# Shaping a nanobody against a DUF2188 domain

How does a binder hold a surface that mixes aromatic rings, charged side chains and exposed loop backbone? Rings offer greasy faces to cover, while buried polar groups need partners to replace the water they lose. This is the problem posed by our target, a DUF2188 domain-containing protein from Pseudomonadaceae.

Target sequence: MTLALKCIVKFDGAGFWTNTVKGKRASCTANDRTAAERLADRLFGEGKATVKQQSSEPGDRDKYIASRWLLTGEALLSGQEQSHA

The starting binder is a 125-residue nanobody: QVQLVESGGGVVQPGRSLRLSCAASGSISNVAFMGWYRQAPGKQRELVASIRISNGKTNYADSVKGRFTISRDNSKNTMYLQMNSLKPEDTAVYYCYAYDLSGLIGGYLRNTFYWGQGTQVTVSS

Here is the predicted structure of the unmutated complex.
């Protein structure tokens, strides 16, 4: 089952940080796309999701939101954290 | 487009001070942050200090807090890093940066880093 989740990426003067999505967060010193990709890996598993940049919104610049992303991957049917008995 | 010119690096003994300068020119009106990164041989580039242009708020790496001070002279578009109590661990190439978050291209904000060419700081006895 395909899931799509959204995130934002901000620059704080030291690096790019995502917001928290389903308890996960990610960063990258030099690159906002890479921060989004790392978050997608943490949510869906390494290499199992894609990221697509979304249009910016009014006010993003003033809030230091560098970019917005749609993260798309395959969800696990019984759990999103891959827990098994 | 932003041009950054660094100066002030050198070789000093432990416990001494240096002051780095970064002169900014060009289209600087949309620069949101300026700061310094450093890179020692065989190590990842790391933040040293940054300043948010809109309000002057500073941020420092834990390893330099209390020893380094970032400041800015708005009349000269020049950023400074005062480095006191230097240690051998501070040996690195220091790069100034400017982070520009400029207008929309196709509905997307453009974020652009500008980097200086770096200045060497060497702390050794």
């Amino acid at each position: 089952m395909t899931l799509a989740l959204k995130c934002i990426v901000k620059f704080d003067g030291a690096g790019f940080w995502t917001n928290t999505v389903k308890g996960k967060r990610a960063s990258c010193t030099a690159n906002d796309r890479t921060a989004a990709e790392r978050l997608a890996d943490r949510l869906f598993g390494e290499g199992k999701a894609t990221v697509k940049q979304q249009s910016s919104e009014p006010g993003d610049r003033d809030k230091y939101i560098a970019s917005r992303w749609l993260l798309t991957g395959e969800a696990l049917l019984s759990g999103q954290e891959q827990s098994h008995a | 487009q932003v041009q950054l010119v660094e100066s002030g690096g050198g070789v000093v003994q432990p416990g001494r001070s240096l002051r780095l300068s970064c002169a900014a020119s060009g289209s600087i009106s949309n620069v949101a942050f300026m700061g310094w990164y450093r890179q020692a041989p065989g190590k990842q580039r790391e933040l040293v200090a940054s300043i948010r242009i809109s309000n002057g708020k500073t941020n420092y790496a834990d390893s330099v807090k209390g020893r380094f001070t970032i400041s800015r002279d708005n009349s000269k578009n020049t950023m400074y890093l005062q480095m006191n109590s230097l240690k051998p661990e501070d040996t690195a190439v220091y790069y100034c940066y400017a982070y520009d978050l400029s207008g929309l291209i196709g509905g997307y904000l453009r974020n652009t880093f500008y980097w200086g060419q770096g200045t060497q700081v060497t702390v050794s006895s």

Numbering is sequential along each chain, with no antibody scheme. Every structure and every effect on binding here is computed, not measured. Each round alters the working design, the best one so far, and is compared with it.

## 1. F33I

Problem: The binder's Phe33, in CDR1, packs against the target's Phe11, Asp12, Gly13 and Tyr64. What does F33I do to predicted affinity?

Solution: It lowers predicted affinity sharply, and no reliable complex emerges. Isoleucine is hydrophobic too, but its branched shape probably cannot cover the patch as a flat ring does.

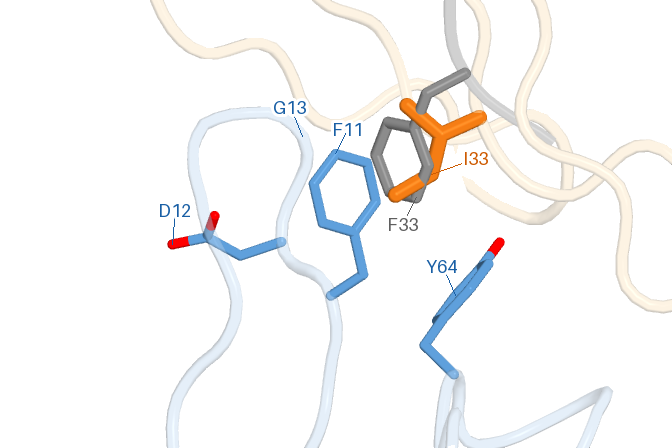
F33I beside the target's Phe11, Asp12, Gly13 and Tyr64, with the old side chain gray, the new one orange and target residues blue. Only one of the repeated predictions is pictured each time, with dashes for its possible hydrogen bonds; the text counts only contacts that most of the models share.

## 2. L101W

Problem: Leu101, in the binder's CDR3, rests on the target's Arg61 and Tyr64. With L101W, would modelled binding get stronger?

Solution: No, it is predicted to weaken greatly, leaving the binder's placement uncertain. Tryptophan's double ring may be too bulky here.

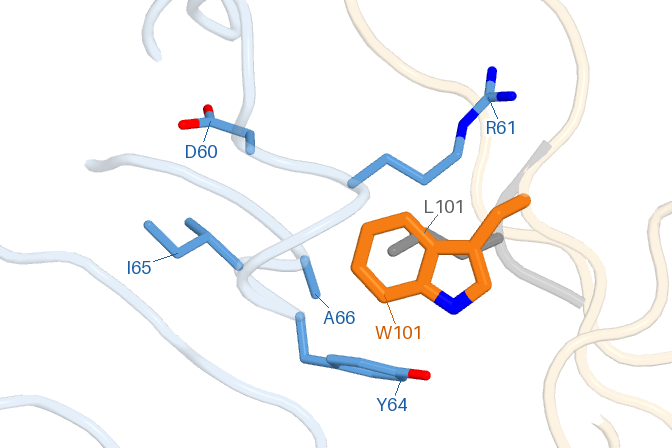
L101W near the target's Arg61, Tyr64 and Ala66.

## 3. F113D

Problem: The binder's Phe113, in CDR3, lies against Phe11 and Phe16 on the target's strands. Gain, loss or no change from F113D?

Solution: A large predicted loss, with no dependable binding mode. Aspartate presumably gives up the ring contacts and puts a charge in nonpolar surroundings.

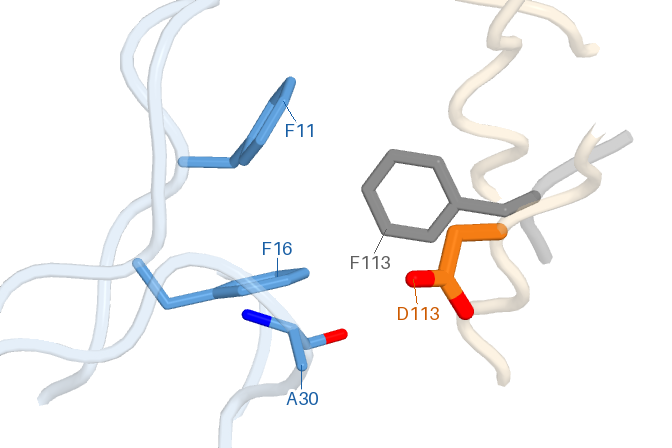
F113D with the target's Phe11, Phe16 and Ala30.

## 4. F113Y

Problem: F113Y adds a hydroxyl to the same binder ring, which touches the target's Phe11 and Phe16. Would one anticipate a drop in predicted affinity?

Solution: Yes, much weaker binding is predicted, and the docking is unresolved. Being aromatic is evidently not enough: the hydroxyl may lack room or a hydrogen-bond partner.

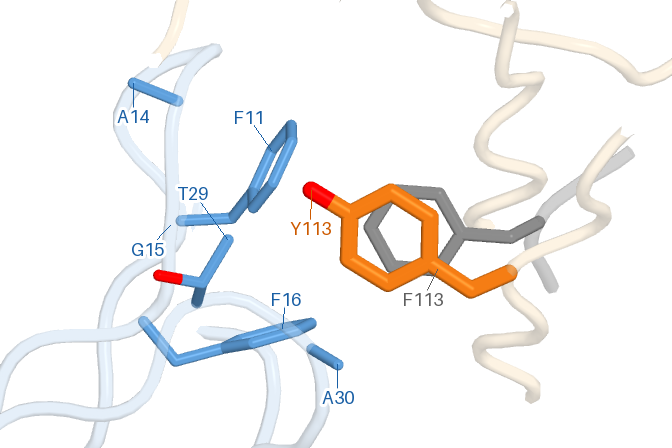
F113Y among the target's Phe11, Phe16, Thr29 and Ala30.

## 5. Y99F+N111D

Problem: In the binder's CDR3, Tyr99 packs against the target's Phe11 and Phe16, and Asn111 hydrogen-bonds to the target's Asp32. Is Y99F+N111D an upgrade?

Solution: No, it is a steep predicted downgrade, without a trustworthy complex. The new aspartate could repel Asp32, but the missing tyrosine hydroxyl may also matter.

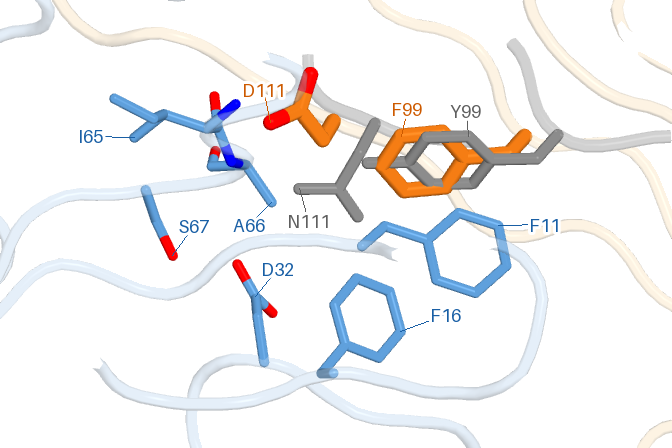
Y99F+N111D near the target's Phe11, Phe16 and Asp32.

## 6. F33L

Problem: The binder's Phe33 spans the target's Phe11, Asp12, Gly13 and Tyr64. How does F33L affect computed affinity?

Solution: Predicted affinity falls a long way, and the binder finds no clear placement. With leucine and isoleucine faring alike, the patch seems to need the ring's breadth and flatness.

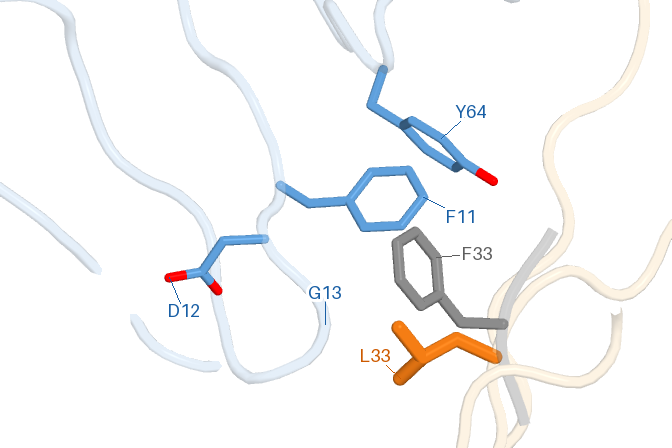
F33L facing the target's Phe11, Asp12, Gly13 and Tyr64.

## 7. F33G+L109F

Problem: The binder's Phe33 covers that same patch. Its Leu109, in CDR3, touches the target's Ser56, Asp60 and Arg61, with a backbone hydrogen bond to Ser56. Would F33G+L109F be predicted to strengthen binding?

Solution: No, modelled binding is far weaker and the arrangement is uncertain. Losing the ring at 33 could be enough, so we learn little about phenylalanine at 109.

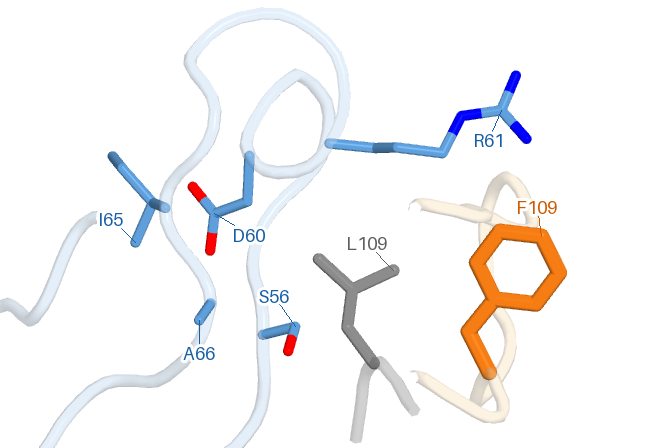
L109F, laid onto the earlier design's pose, near the target's Ser56, Asp60 and Arg61.

## 8. S54A+G107L

Problem: The binder's Ser54, in CDR2, hydrogen-bonds to the target's Tyr64. Its Gly107, in CDR3, makes a backbone-to-backbone hydrogen bond with the target's Ser56. Gain, loss or no change from S54A+G107L?

Solution: A predicted gain, and this becomes the working design. Ala54 only grazes Tyr64, while Leu107 keeps the backbone bond. Replacing flexible glycine may steady the loop, but neither replacement can be credited alone.

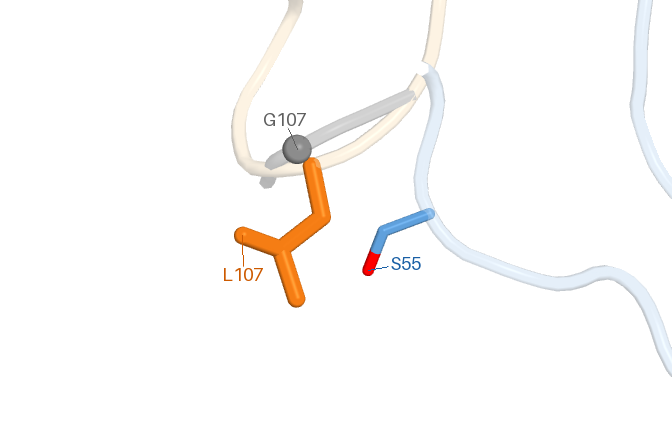
G107L beside the target's Ser55.

## 9. Y99V

Problem: The binder's Tyr99 leans on the target's Phe11 and Phe16. Is the Y99V variant expected to bind less well?

Solution: Yes, far weaker binding is predicted, with no convincing complex. Valine is probably too short to bridge the target's rings.

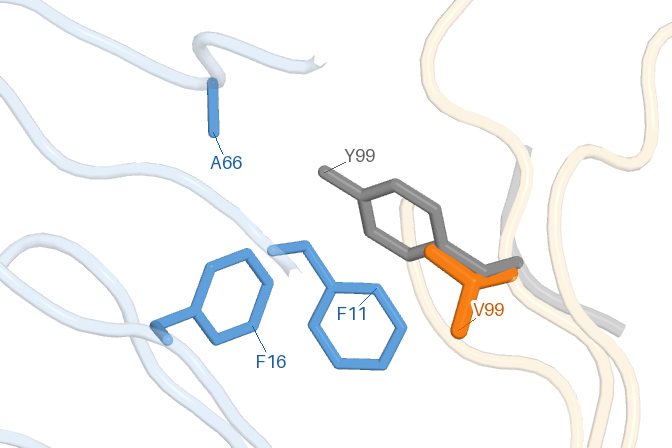
Y99V with the target's Phe11, Phe16 and Ala66.

## 10. Y99F+L101F

Problem: The binder's Tyr99 contacts the target's Phe11 and Phe16. Its Leu101 packs against Arg61 and Tyr64, and now also bonds to Arg61 through its backbone. Is Y99F+L101F an upgrade?

Solution: No, it is a predicted downgrade. Both new rings keep the packing partners, but the hydrogen bond to Arg61 disappears. The binder's Ala32 also loses the target's Tyr64, and its Tyr97 stops packing on Phe11. The interface seems to shift, and either replacement could be responsible.

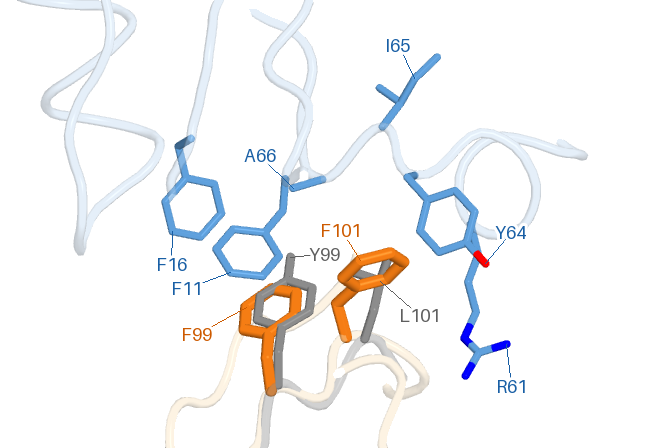
Y99F+L101F near the target's Phe11, Phe16, Arg61 and Tyr64.

## 11. L107K

Problem: The binder's Leu107 pairs its backbone with that of the target's Ser56. What does L107K do to modelled affinity?

Solution: It raises predicted affinity, and Lys107 joins the working design. The backbone bond persists, so the contacts do not explain the gain. Lysine may simply suit a polar, partly exposed spot better than leucine.

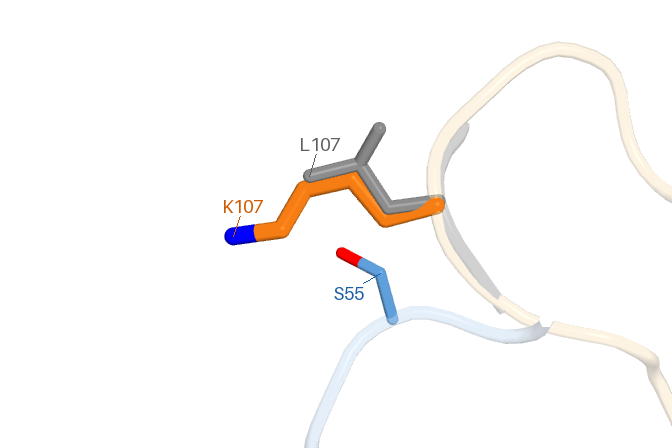
L107K next to the target's Ser55.

## 12. Y108S

Problem: The binder's Tyr108, in CDR3, lies along the target's Gln53, Gln54 and Ser55. If the binder carried Y108S, would it be expected to hold more tightly?

Solution: No, the predicted hold is much weaker, and no clear binding mode remains. Even polar residues offer surface for a ring to cover, and serine probably reaches too little of it.

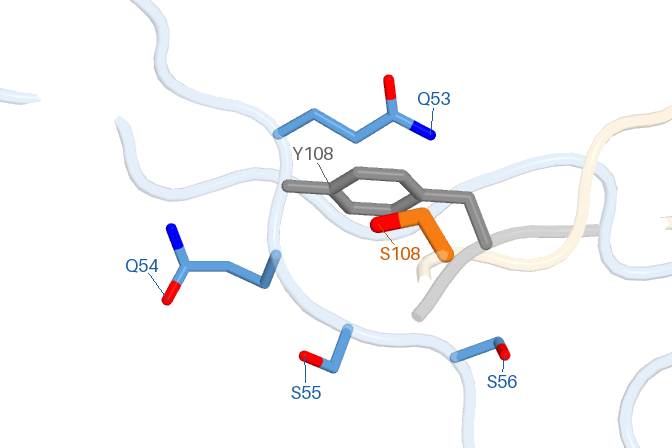
Y108S alongside the target's Gln53, Gln54, Ser55 and Ser56.

## 13. N111Y

Problem: The binder's Asn111 hydrogen-bonds to the target's Asp32 and by now also touches Phe16. Gain, loss or no change from N111Y?

Solution: A computed gain, so Tyr111 is carried forward. It keeps a hydrogen bond to Asp32 and packs against Phe16, Asp32 and Ala66. Tyrosine likely suits this mixed site by extending the packing while still satisfying the carboxylate.

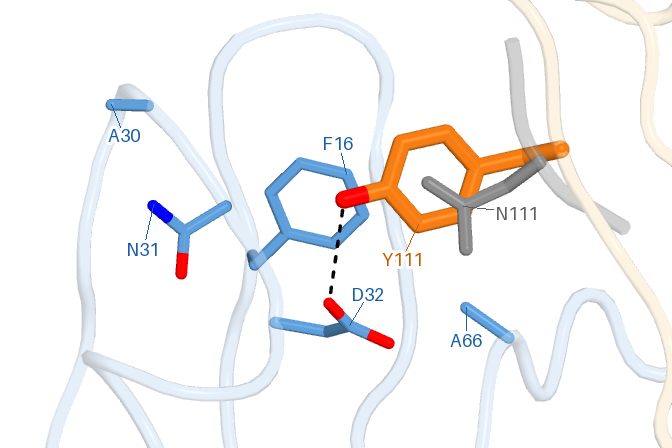
N111Y among the target's Phe16, Asp32 and Ala66.

## 14. F33R+Y97F

Problem: The binder's Phe33 sits on the target's Phe11, Asp12, Gly13 and Tyr64. Its Tyr97, in CDR3, touches Phe11 and hydrogen-bonds to the Gly13 backbone. Would one anticipate lower computed affinity from F33R+Y97F?

Solution: Yes, much weaker binding is predicted, and the complex is poorly defined. Arginine might pair with Asp12, but it displaces an apparently important ring, while Phe97 lacks the hydrogen-bonding hydroxyl. The two effects cannot be separated.

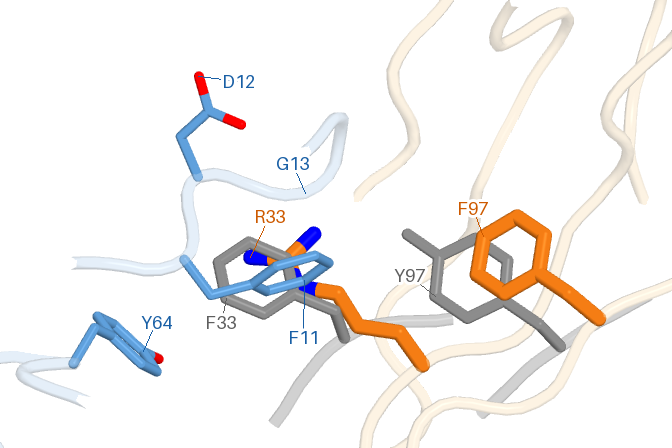
F33R+Y97F by the target's Phe11, Asp12, Gly13 and Tyr64.

## 15. Y111R+F113D

Problem: The binder's Tyr111 contacts the target's Phe16 and Ala66 and bonds to Asp32, while its Phe113 meets Phe11 and Phe16. Is Y111R+F113D an upgrade?

Solution: No, it is a major predicted downgrade, with no reliable placement. F113D alone was very damaging in round 3, so whether arginine could usefully pair with Asp32 remains open.

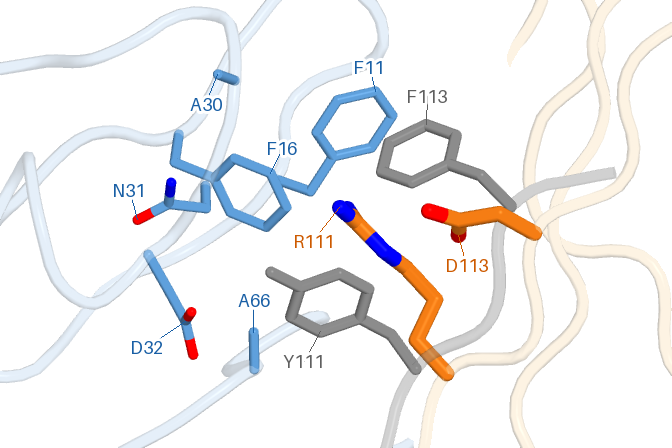
Y111R+F113D, laid onto the earlier design's pose, near the target's Phe11, Phe16 and Asp32.

## 16. L101F

Problem: The binder's Leu101 now packs against the target's Tyr64 and Ala66, with its backbone bonded to Arg61. What does L101F alone do to computed affinity?

Solution: It lowers predicted affinity. Phe101 packs only on Arg61 and loses the hydrogen bond. The binder's Ala32 leaves the target's Tyr64, and its Tyr111 loses both the Phe16 contact and the bond to Asp32. As with tryptophan, a ring seems too bulky here, and it could account for the loss in round 10.

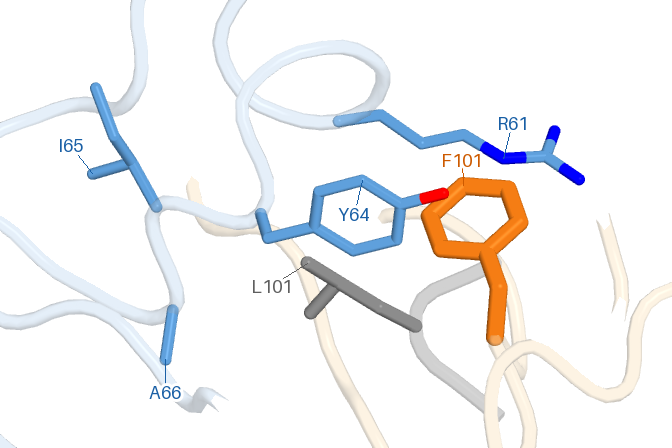
L101F near the target's Arg61, Tyr64 and Ala66.

## 17. A32G

Problem: The binder's Ala32, in CDR1, rests against the target's Tyr64. With A32G, would modelled binding get stronger?

Solution: No, it is predicted to weaken. Gly32 makes only faint contact with Tyr64. The methyl group likely supplies useful packing, and glycine may also loosen the loop.

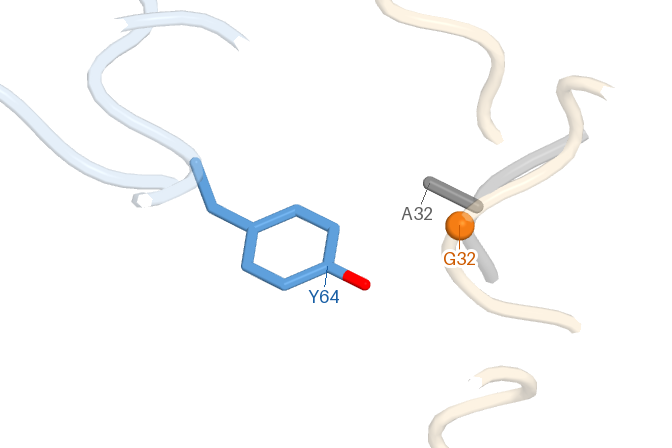
A32G beside the target's Tyr64.

## The resulting design

The best design, from round 13, differs from the start by S54A+G107K+N111Y. Its predicted binding is far better than the starting nanobody's, and its interface is modelled with confidence.

Final sequence: QVQLVESGGGVVQPGRSLRLSCAASGSISNVAFMGWYRQAPGKQRELVASIRIANGKTNYADSVKGRFTISRDNSKNTMYLQMNSLKPEDTAVYYCYAYDLSGLIGKYLRYTFYWGQGTQVTVSS

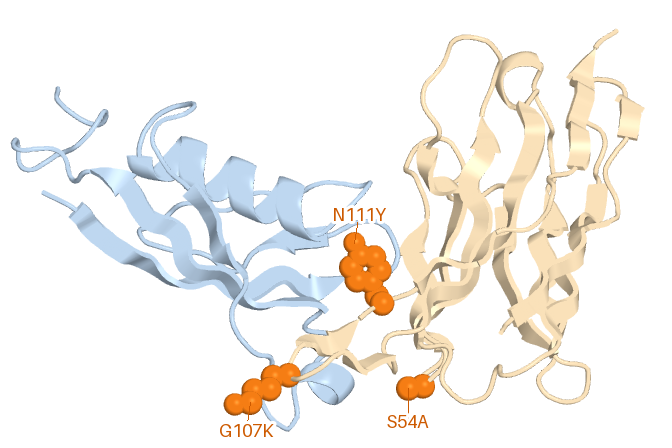
The final complex, with the target pale blue, the binder pale orange and side chains that differ from the start as orange spheres.

## What this target wants

The predictions favor an aromatic core over the target's Phe11 and Phe16, built from the binder's Phe33, Tyr97, Tyr99, Tyr111 and Phe113. Position 33 prefers its ring to aliphatic substitutes, 99 prefers tyrosine to valine, and 113 prefers phenylalanine even to tyrosine. At 111, tyrosine combines packing with a hydrogen bond to the target's Asp32.

Beside the target's Tyr64, the predictions favor modest nonpolar side chains, namely the binder's Ala32 and Leu101. Along the target's Gln53 to Ser56, they favor the broad ring of the binder's Tyr108 and lysine at 107, which packs on Ser55 in the final model. Backbone bonds from binder positions 107 and 109 hold Ser56, and those from 101 and 102 hold Arg61.

The replacements to avoid, on these predictions, are those that strip away interface rings, add a charge or hydroxyl at 113, put a ring at 101 or remove the methyl at 32.